# Side-chain substitutions in a minibinder against a Kitasatospora phosphopantetheine binding protein

The starting design was a helical minibinder of 93 residues, resting its first and fourth helices against a phosphopantetheine binding protein from Kitasatospora. All complexes were modeled, and all binding outcomes are predictions rather than measurements.

Target sequence: MTDQELLDLLHQGLHKVTPRTFPPLAKDDSVLALGVDSLELLELVSWAEEQTGRRVPDATLLGVETVGDLCAALGTVPEHAVRP

Starting design: SPRERREILREIREEFRPIRAEYDEALREGRAKEALELFFQLLLSLTDDEDLQRELRDIYEEGASQITPANAEKMVFKAEIAMLLAYRRYMAQ

Modelled complex:
Amino acid sequence: MTDQELLDLLHQGLHKVTPRTFPPLAKDDSVLALGVDSLELLELVSWAEEQTGRRVPDATLLGVETVGDLCAALGTVPEHAVRP
Amino acid sequence: SPRERREILREIREEFRPIRAEYDEALREGRAKEALELFFQLLLSLTDDEDLQRELRDIYEEGASQITPANAEKMVFKAEIAMLLAYRRYMAQ
Repeated sequence: MTDQELLDLLHQGLHKVTPRTFPPLAKDDSVLALGVDSLELLELVSWAEEQTGRRVPDATLLGVETVGDLCAALGTVPEHAVRP
Repeated sequence: SPRERREILREIREEFRPIRAEYDEALREGRAKEALELFFQLLLSLTDDEDLQRELRDIYEEGASQITPANAEKMVFKAEIAMLLAYRRYMAQ
């Protein structure tokens, strides 16, 4: 997926996991400055994993500070789909 | 399942709530360093997982040279994520 497609996906996901509305996302936006709490971030990532079929490793997620970091994380190689 | 993991993580977040409240109070009083030390000390008390404890200490030490209110919030956010992910690995699987 392109960066713009990932930005649009994350924008949709924010409206799924929180009742608030958000302006269009930019890669330099701070996740914390958006007002997203720790659980909302995990819910957003979980939703995005389901939409993309991709997997975000826990260590990668821990390093996320910006929306661009989330885009990079969702660009990781998907796993064959079966969970152990 | 993702749904089961979400429910477990919500319960874990409720354990953060009193710790977060004490941190927020100290931060409002201008005691950012004290607030942060208290927050991490209390989080460390919630777990016996040595890998998580090491990760929490690493988060604290990386940011400790620049304790400002903004940096403290980043450190708290990272610590909460680390706690939730560790619990997700343990209990949801």

Helix 4 of the binder laid F77, I81, L84 and L85 across a largely nonpolar target surface including L32, S38, L39, L41, L42, L61 and L62. Helix 1 covered target L39. Salt bridges joined the binder's arginines and K78 to target D37, E43, D58 and E65. Each candidate was made from, and compared with, the best design so far, called the incumbent.

## 1. E55D + K74L + L85S

Binder E55, in helix 3, lay against target L62. In helix 4, K74 grazed target L32, and L85 contacted target L42, D58 and L61. Predicted binding was greatly reduced. The pose shifted: L74 met target L32 and E65, but D55 only brushed L62, and S85 only D58. Removing leucine from a nonpolar patch was a plausible, though not isolated, cause.

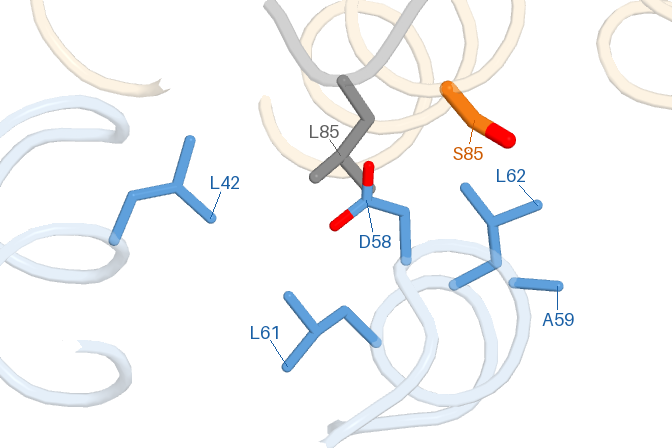
L85S near target L42, D58, L61 and L62, with the old side chain gray, the new one orange and target residues blue. Only one of the repeated predictions is pictured each time, with dashes for its possible hydrogen bonds; the discussion ignores those that don't recur across predictions.

## 2. L9H

Binder L9, in helix 1, rested on target L39. The substitution was predicted to weaken binding. Histidine kept that contact, while binder F77 lost target V31. A polar ring probably suited the leucine partner less well.

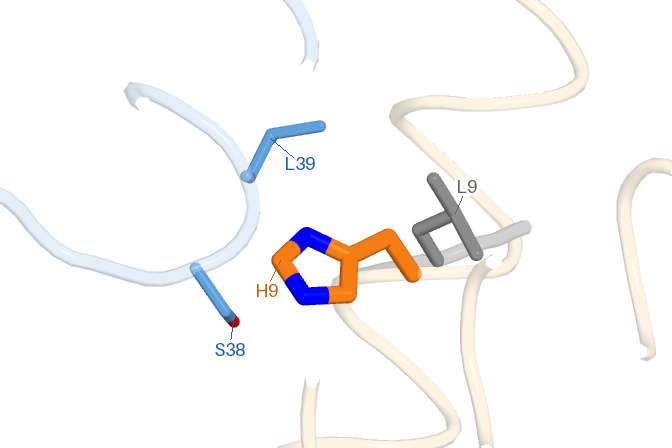
L9H beside target S38 and L39, with the old binder laid onto the new pose.

## 3. R6L + A82K

Binder R6, in helix 1, formed a salt bridge with target E43; A82, in helix 4, scarcely reached target L62. The candidate came out ahead in the prediction and became the incumbent. L6 still lay against E43 without the charge pair, and K82 now contacted L62. Lysine's long hydrocarbon stem may have added useful cover, although neither substitution was tried alone.

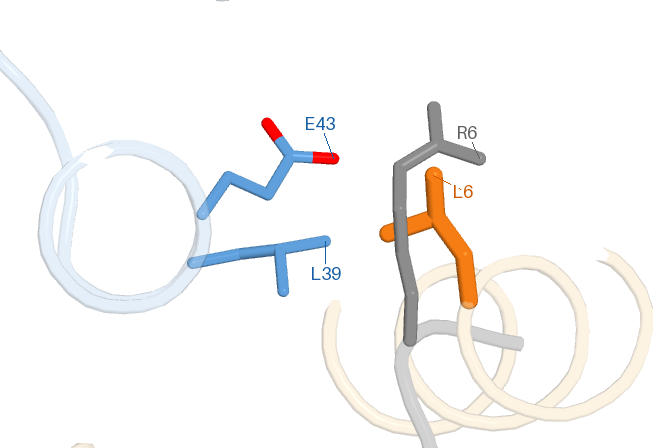
R6L beside target L39 and E43.

## 4. R13D + E80H + R89T

Binder R13, in helix 1, paired with target D37 and touched L39. In helix 4, E80 hydrogen-bonded to target S38, and R89 paired with target D58. The predicted effect was strongly negative. H80 kept the hydrogen bond and D13 still touched L39, but the salt bridges from positions 13 and 89 vanished. Losing positive charge against an acidic surface probably contributed.

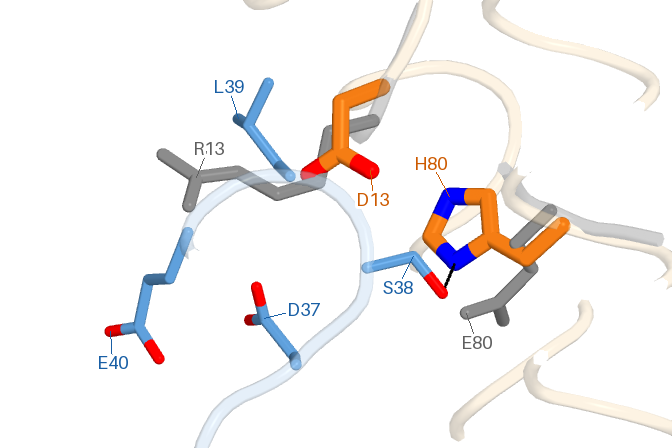
R13D and E80H near target D37, S38, L39 and E40.

## 5. L9I + F77L + K78M

Binder L9 touched target L39, F77 spanned target L32, D37, S38 and L41, and K78 leaned on target L62. The calculation heavily disfavored this candidate. No reliable pose emerged, so new contacts could not be assigned. Loss of the broad aromatic ring was one possible explanation.

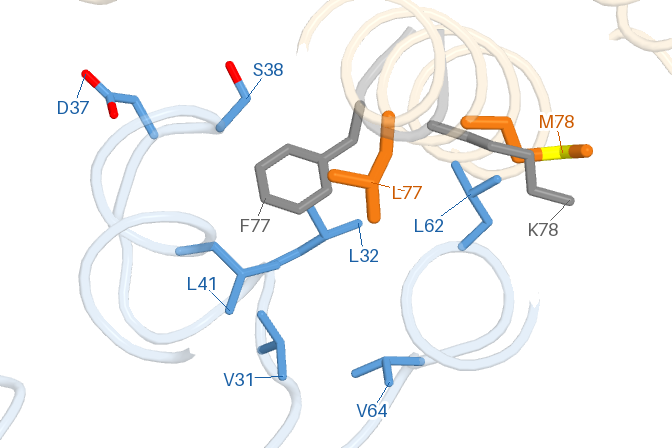
F77L and K78M near target L32, D37, S38, L41 and L62, with the variant laid onto the earlier design's pose.

## 6. R13A + R88I

Binder R13 engaged target D37 and L39, while R88, in helix 4, paired with target D58 and hydrogen-bonded to S46. Predicted binding fell sharply. A13 had no stable contact, and I88 merely skimmed target L42. Neither nonpolar replacement could pair with an aspartate, which likely explained part of the loss.

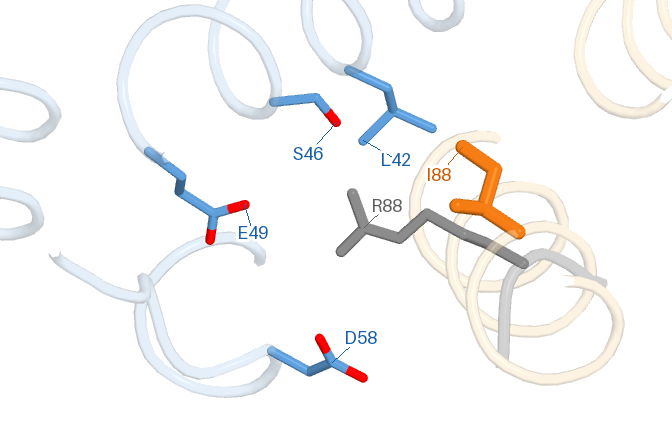
R88I near target L42, S46, E49 and D58.

## 7. E80D

Binder E80 lay against target S38 and hydrogen-bonded to it. Shortening it by one methylene was predicted to weaken binding greatly. D80 preserved both interactions, but binder R10 lost target L39 and I81 lost target L41. The shorter side chain may have held its hydrogen bond at the expense of nearby packing.

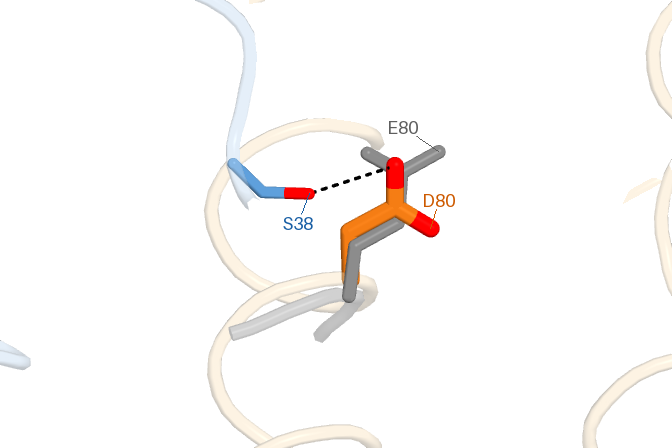
E80D beside target S38.

## 8. L9A + K78R + R88K

Binder L9 and K78 touched target L39 and L62, respectively, and R88 engaged target S46 and D58. The candidate came out far behind in the prediction. A9 still met L39, R78 traded L62 for a salt bridge with target E65, and K88 kept only D58. Binder L84 and L85 also lost target L39 and L42, respectively, suggesting that charge pairs did not compensate for poorer packing.

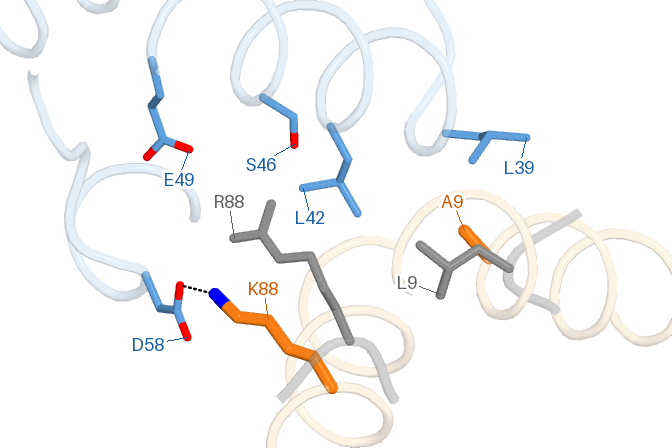
R88K and L9A near target L39, L42, S46 and D58.

## 9. E73K + K82Y

In helix 4, binder E73 grazed target L32, and K82 rested on target L62. Predicted binding was much reduced. Both replacements kept these contacts, while binder R88 lost its hydrogen bond to target S46 and E80 fitted less closely against target S38. These small changes did not clearly explain so large a loss.

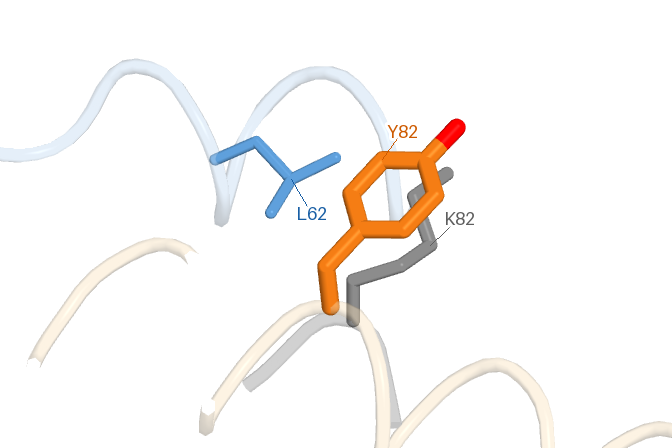
K82Y beside target L62.

## 10. I81V

Binder I81, central to the helix 4 face, contacted target S38, L41, L61 and L62. The substitution was predicted to strengthen binding and was carried forward. V81 kept S38 and L62, and met target L42 in place of L41 and L61. Valine, still nonpolar and β-branched but one carbon smaller, may have let the helix seat more comfortably.

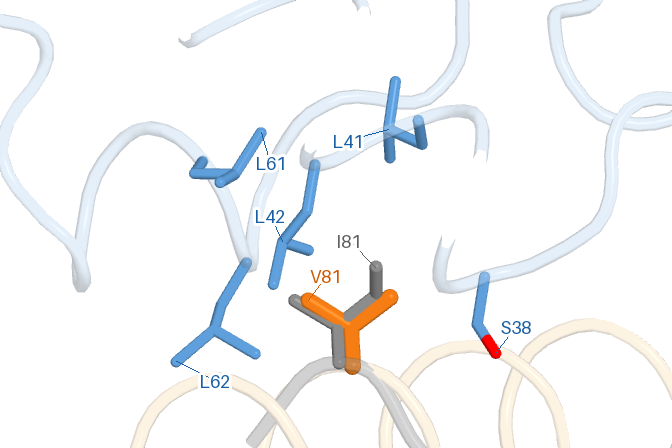
I81V among target S38, L41, L42, L61 and L62.

## 11. R17Q

Binder R17, in helix 1, had no persistent contact with the target. The predicted effect was large and negative. Q17 made none either, yet binder L9 lost target L39 and V81 lost target L42. Direct contacts offered no explanation; arginine may have supported the binder's fold or attracted the acidic target from a distance.

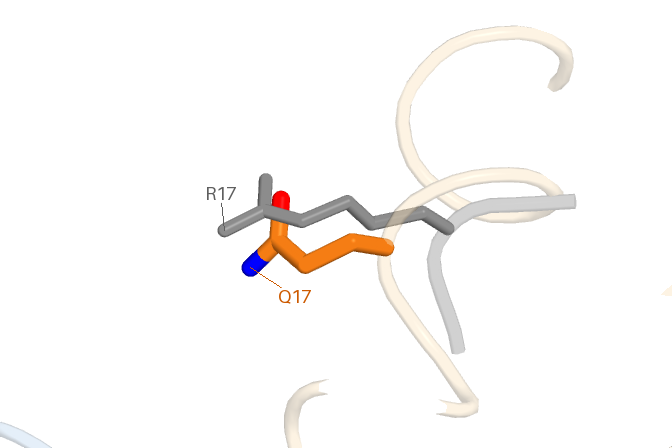
R17Q, with no target residue close enough to be drawn.

## 12. L9Y

Binder L9 again sat on target L39. Tyrosine there was strongly disfavored by the calculation. Y9 reached both target L39 and L42, but binder V81 lost L42 and L84 lost L39. The bulky ring seemed to gain its contacts at the expense of helix 4.

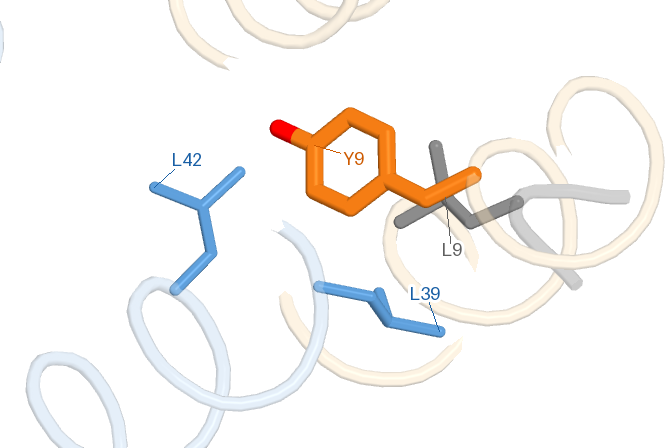
L9Y beside target L39 and L42.

## 13. E73L + K74V + L85N

Binder E73 brushed target L32, while K74 lay on L32 and paired with target E65. L85 covered target L42, D58, L61 and L62. The candidate fell far behind in the prediction, and its pose could not be determined with confidence. As in candidate 1, a polar residue at position 85 plausibly mismatched the target's leucines, but both candidates also replaced K74.

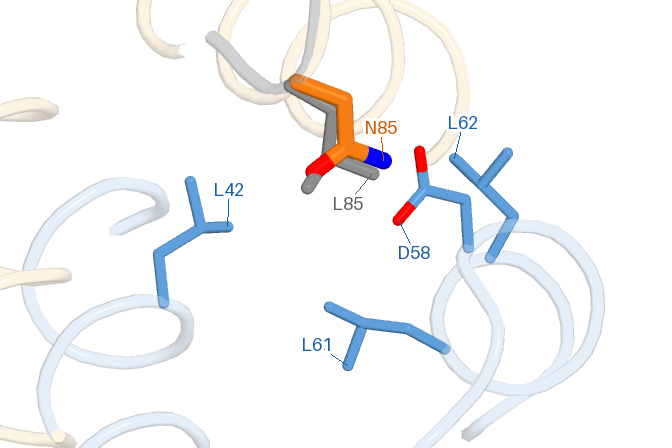
L85N near target L42, D58, L61 and L62, with the variant laid onto the earlier design's pose.

## 14. R5S + A26Y + Q41E

Binder R5 and A26, in helix 1, and Q41, in helix 2, all lacked stable target contacts. Predicted binding was improved, and this candidate became the incumbent. The replacements also stayed clear of the target, so contacts did not explain the gain. An effect on the binder's own fold was possible.

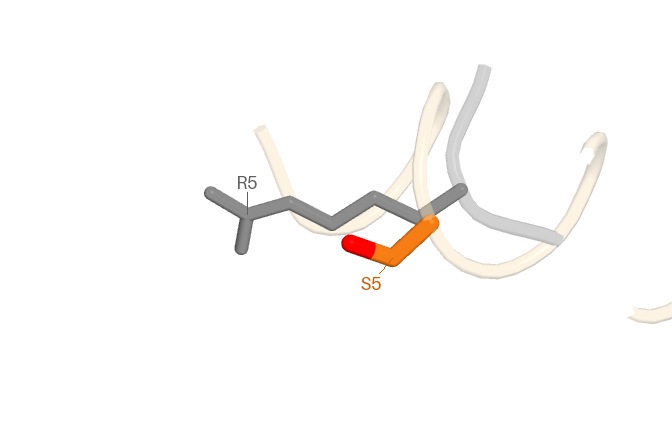
R5S, with no target residue close enough to be drawn.

## 15. F16A

Binder F16, in helix 1, made only glancing contact with target S38. The substitution was predicted to weaken binding substantially. A16 had no lasting target contact; binder K78 lost target L62, while L84 gained target L42. The ring may have mattered chiefly by bracing the binder's helices.

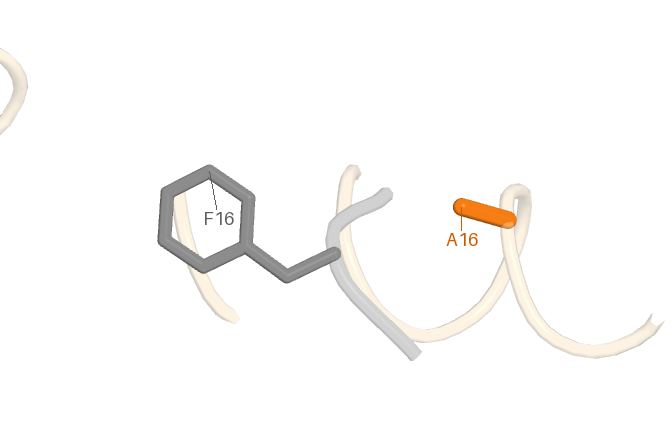
F16A, with the old binder laid onto the new pose and no target residue close enough to be drawn.

## 16. F16L + L84S

Binder F16 skimmed target S38, and L84, in helix 4, covered target S38 and L39. The predicted effect was strongly negative. L16 made no consistent contact, S84 only grazed target L42, and binder K78 and V81 lost target L62 and L42, respectively. Serine probably left nonpolar surface exposed, though losing F16 had already been costly alone.

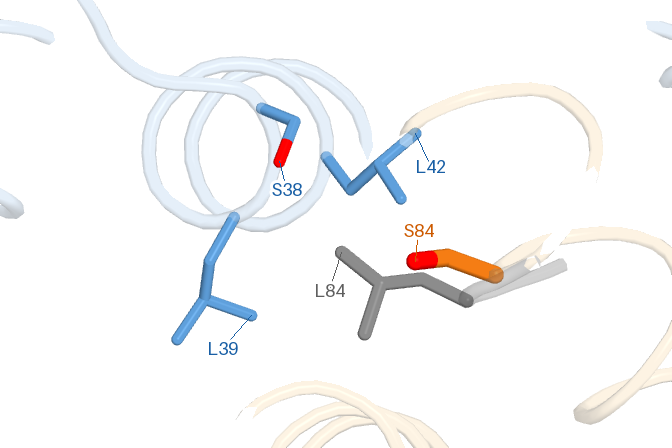
L84S near target S38, L39 and L42.

## The final design and what the target asks of a binder

Candidate 14 was the best overall, carrying R5S + R6L + A26Y + Q41E + I81V + A82K. Its modeled interface was confident, and its predicted binding was far better than that of the starting design.

Final design: SPRESLEILREIREEFRPIRAEYDEYLREGRAKEALELFFELLLSLTDDEDLQRELRDIYEEGASQITPANAEKMVFKAEVKMLLAYRRYMAQ

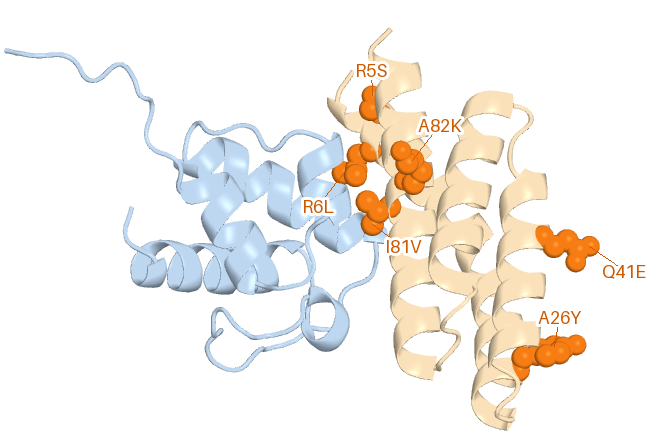
The final complex, with the target pale blue, the binder pale orange and side chains that differ from the start as orange spheres.

The predictions favored a closely fitted nonpolar face on binder helix 4: aromatic F77 over target L32 and L41, compact V81 against target S38, L42 and L62, L84 on target L39, and L85 on target L42, L61 and L62. Around it they favored long, positive side chains, with R13 facing target D37, R88 and R89 facing target D58, and K74, K78 and K82 lying along target L32 and L62. Apart from V81, these preferences rested on combined substitutions and modeled contacts.

Single substitutions gave firmer evidence. The calculation preferred leucine to histidine or tyrosine at binder position 9, against target L39, and glutamate to aspartate at position 80, hydrogen-bonded to target S38. It also favored keeping binder F16 and R17, despite their minimal contact with the target. The predictions argued against polar residues in the nonpolar face, loss of the arginines facing target aspartates, and added bulk that disturbed neighboring packing.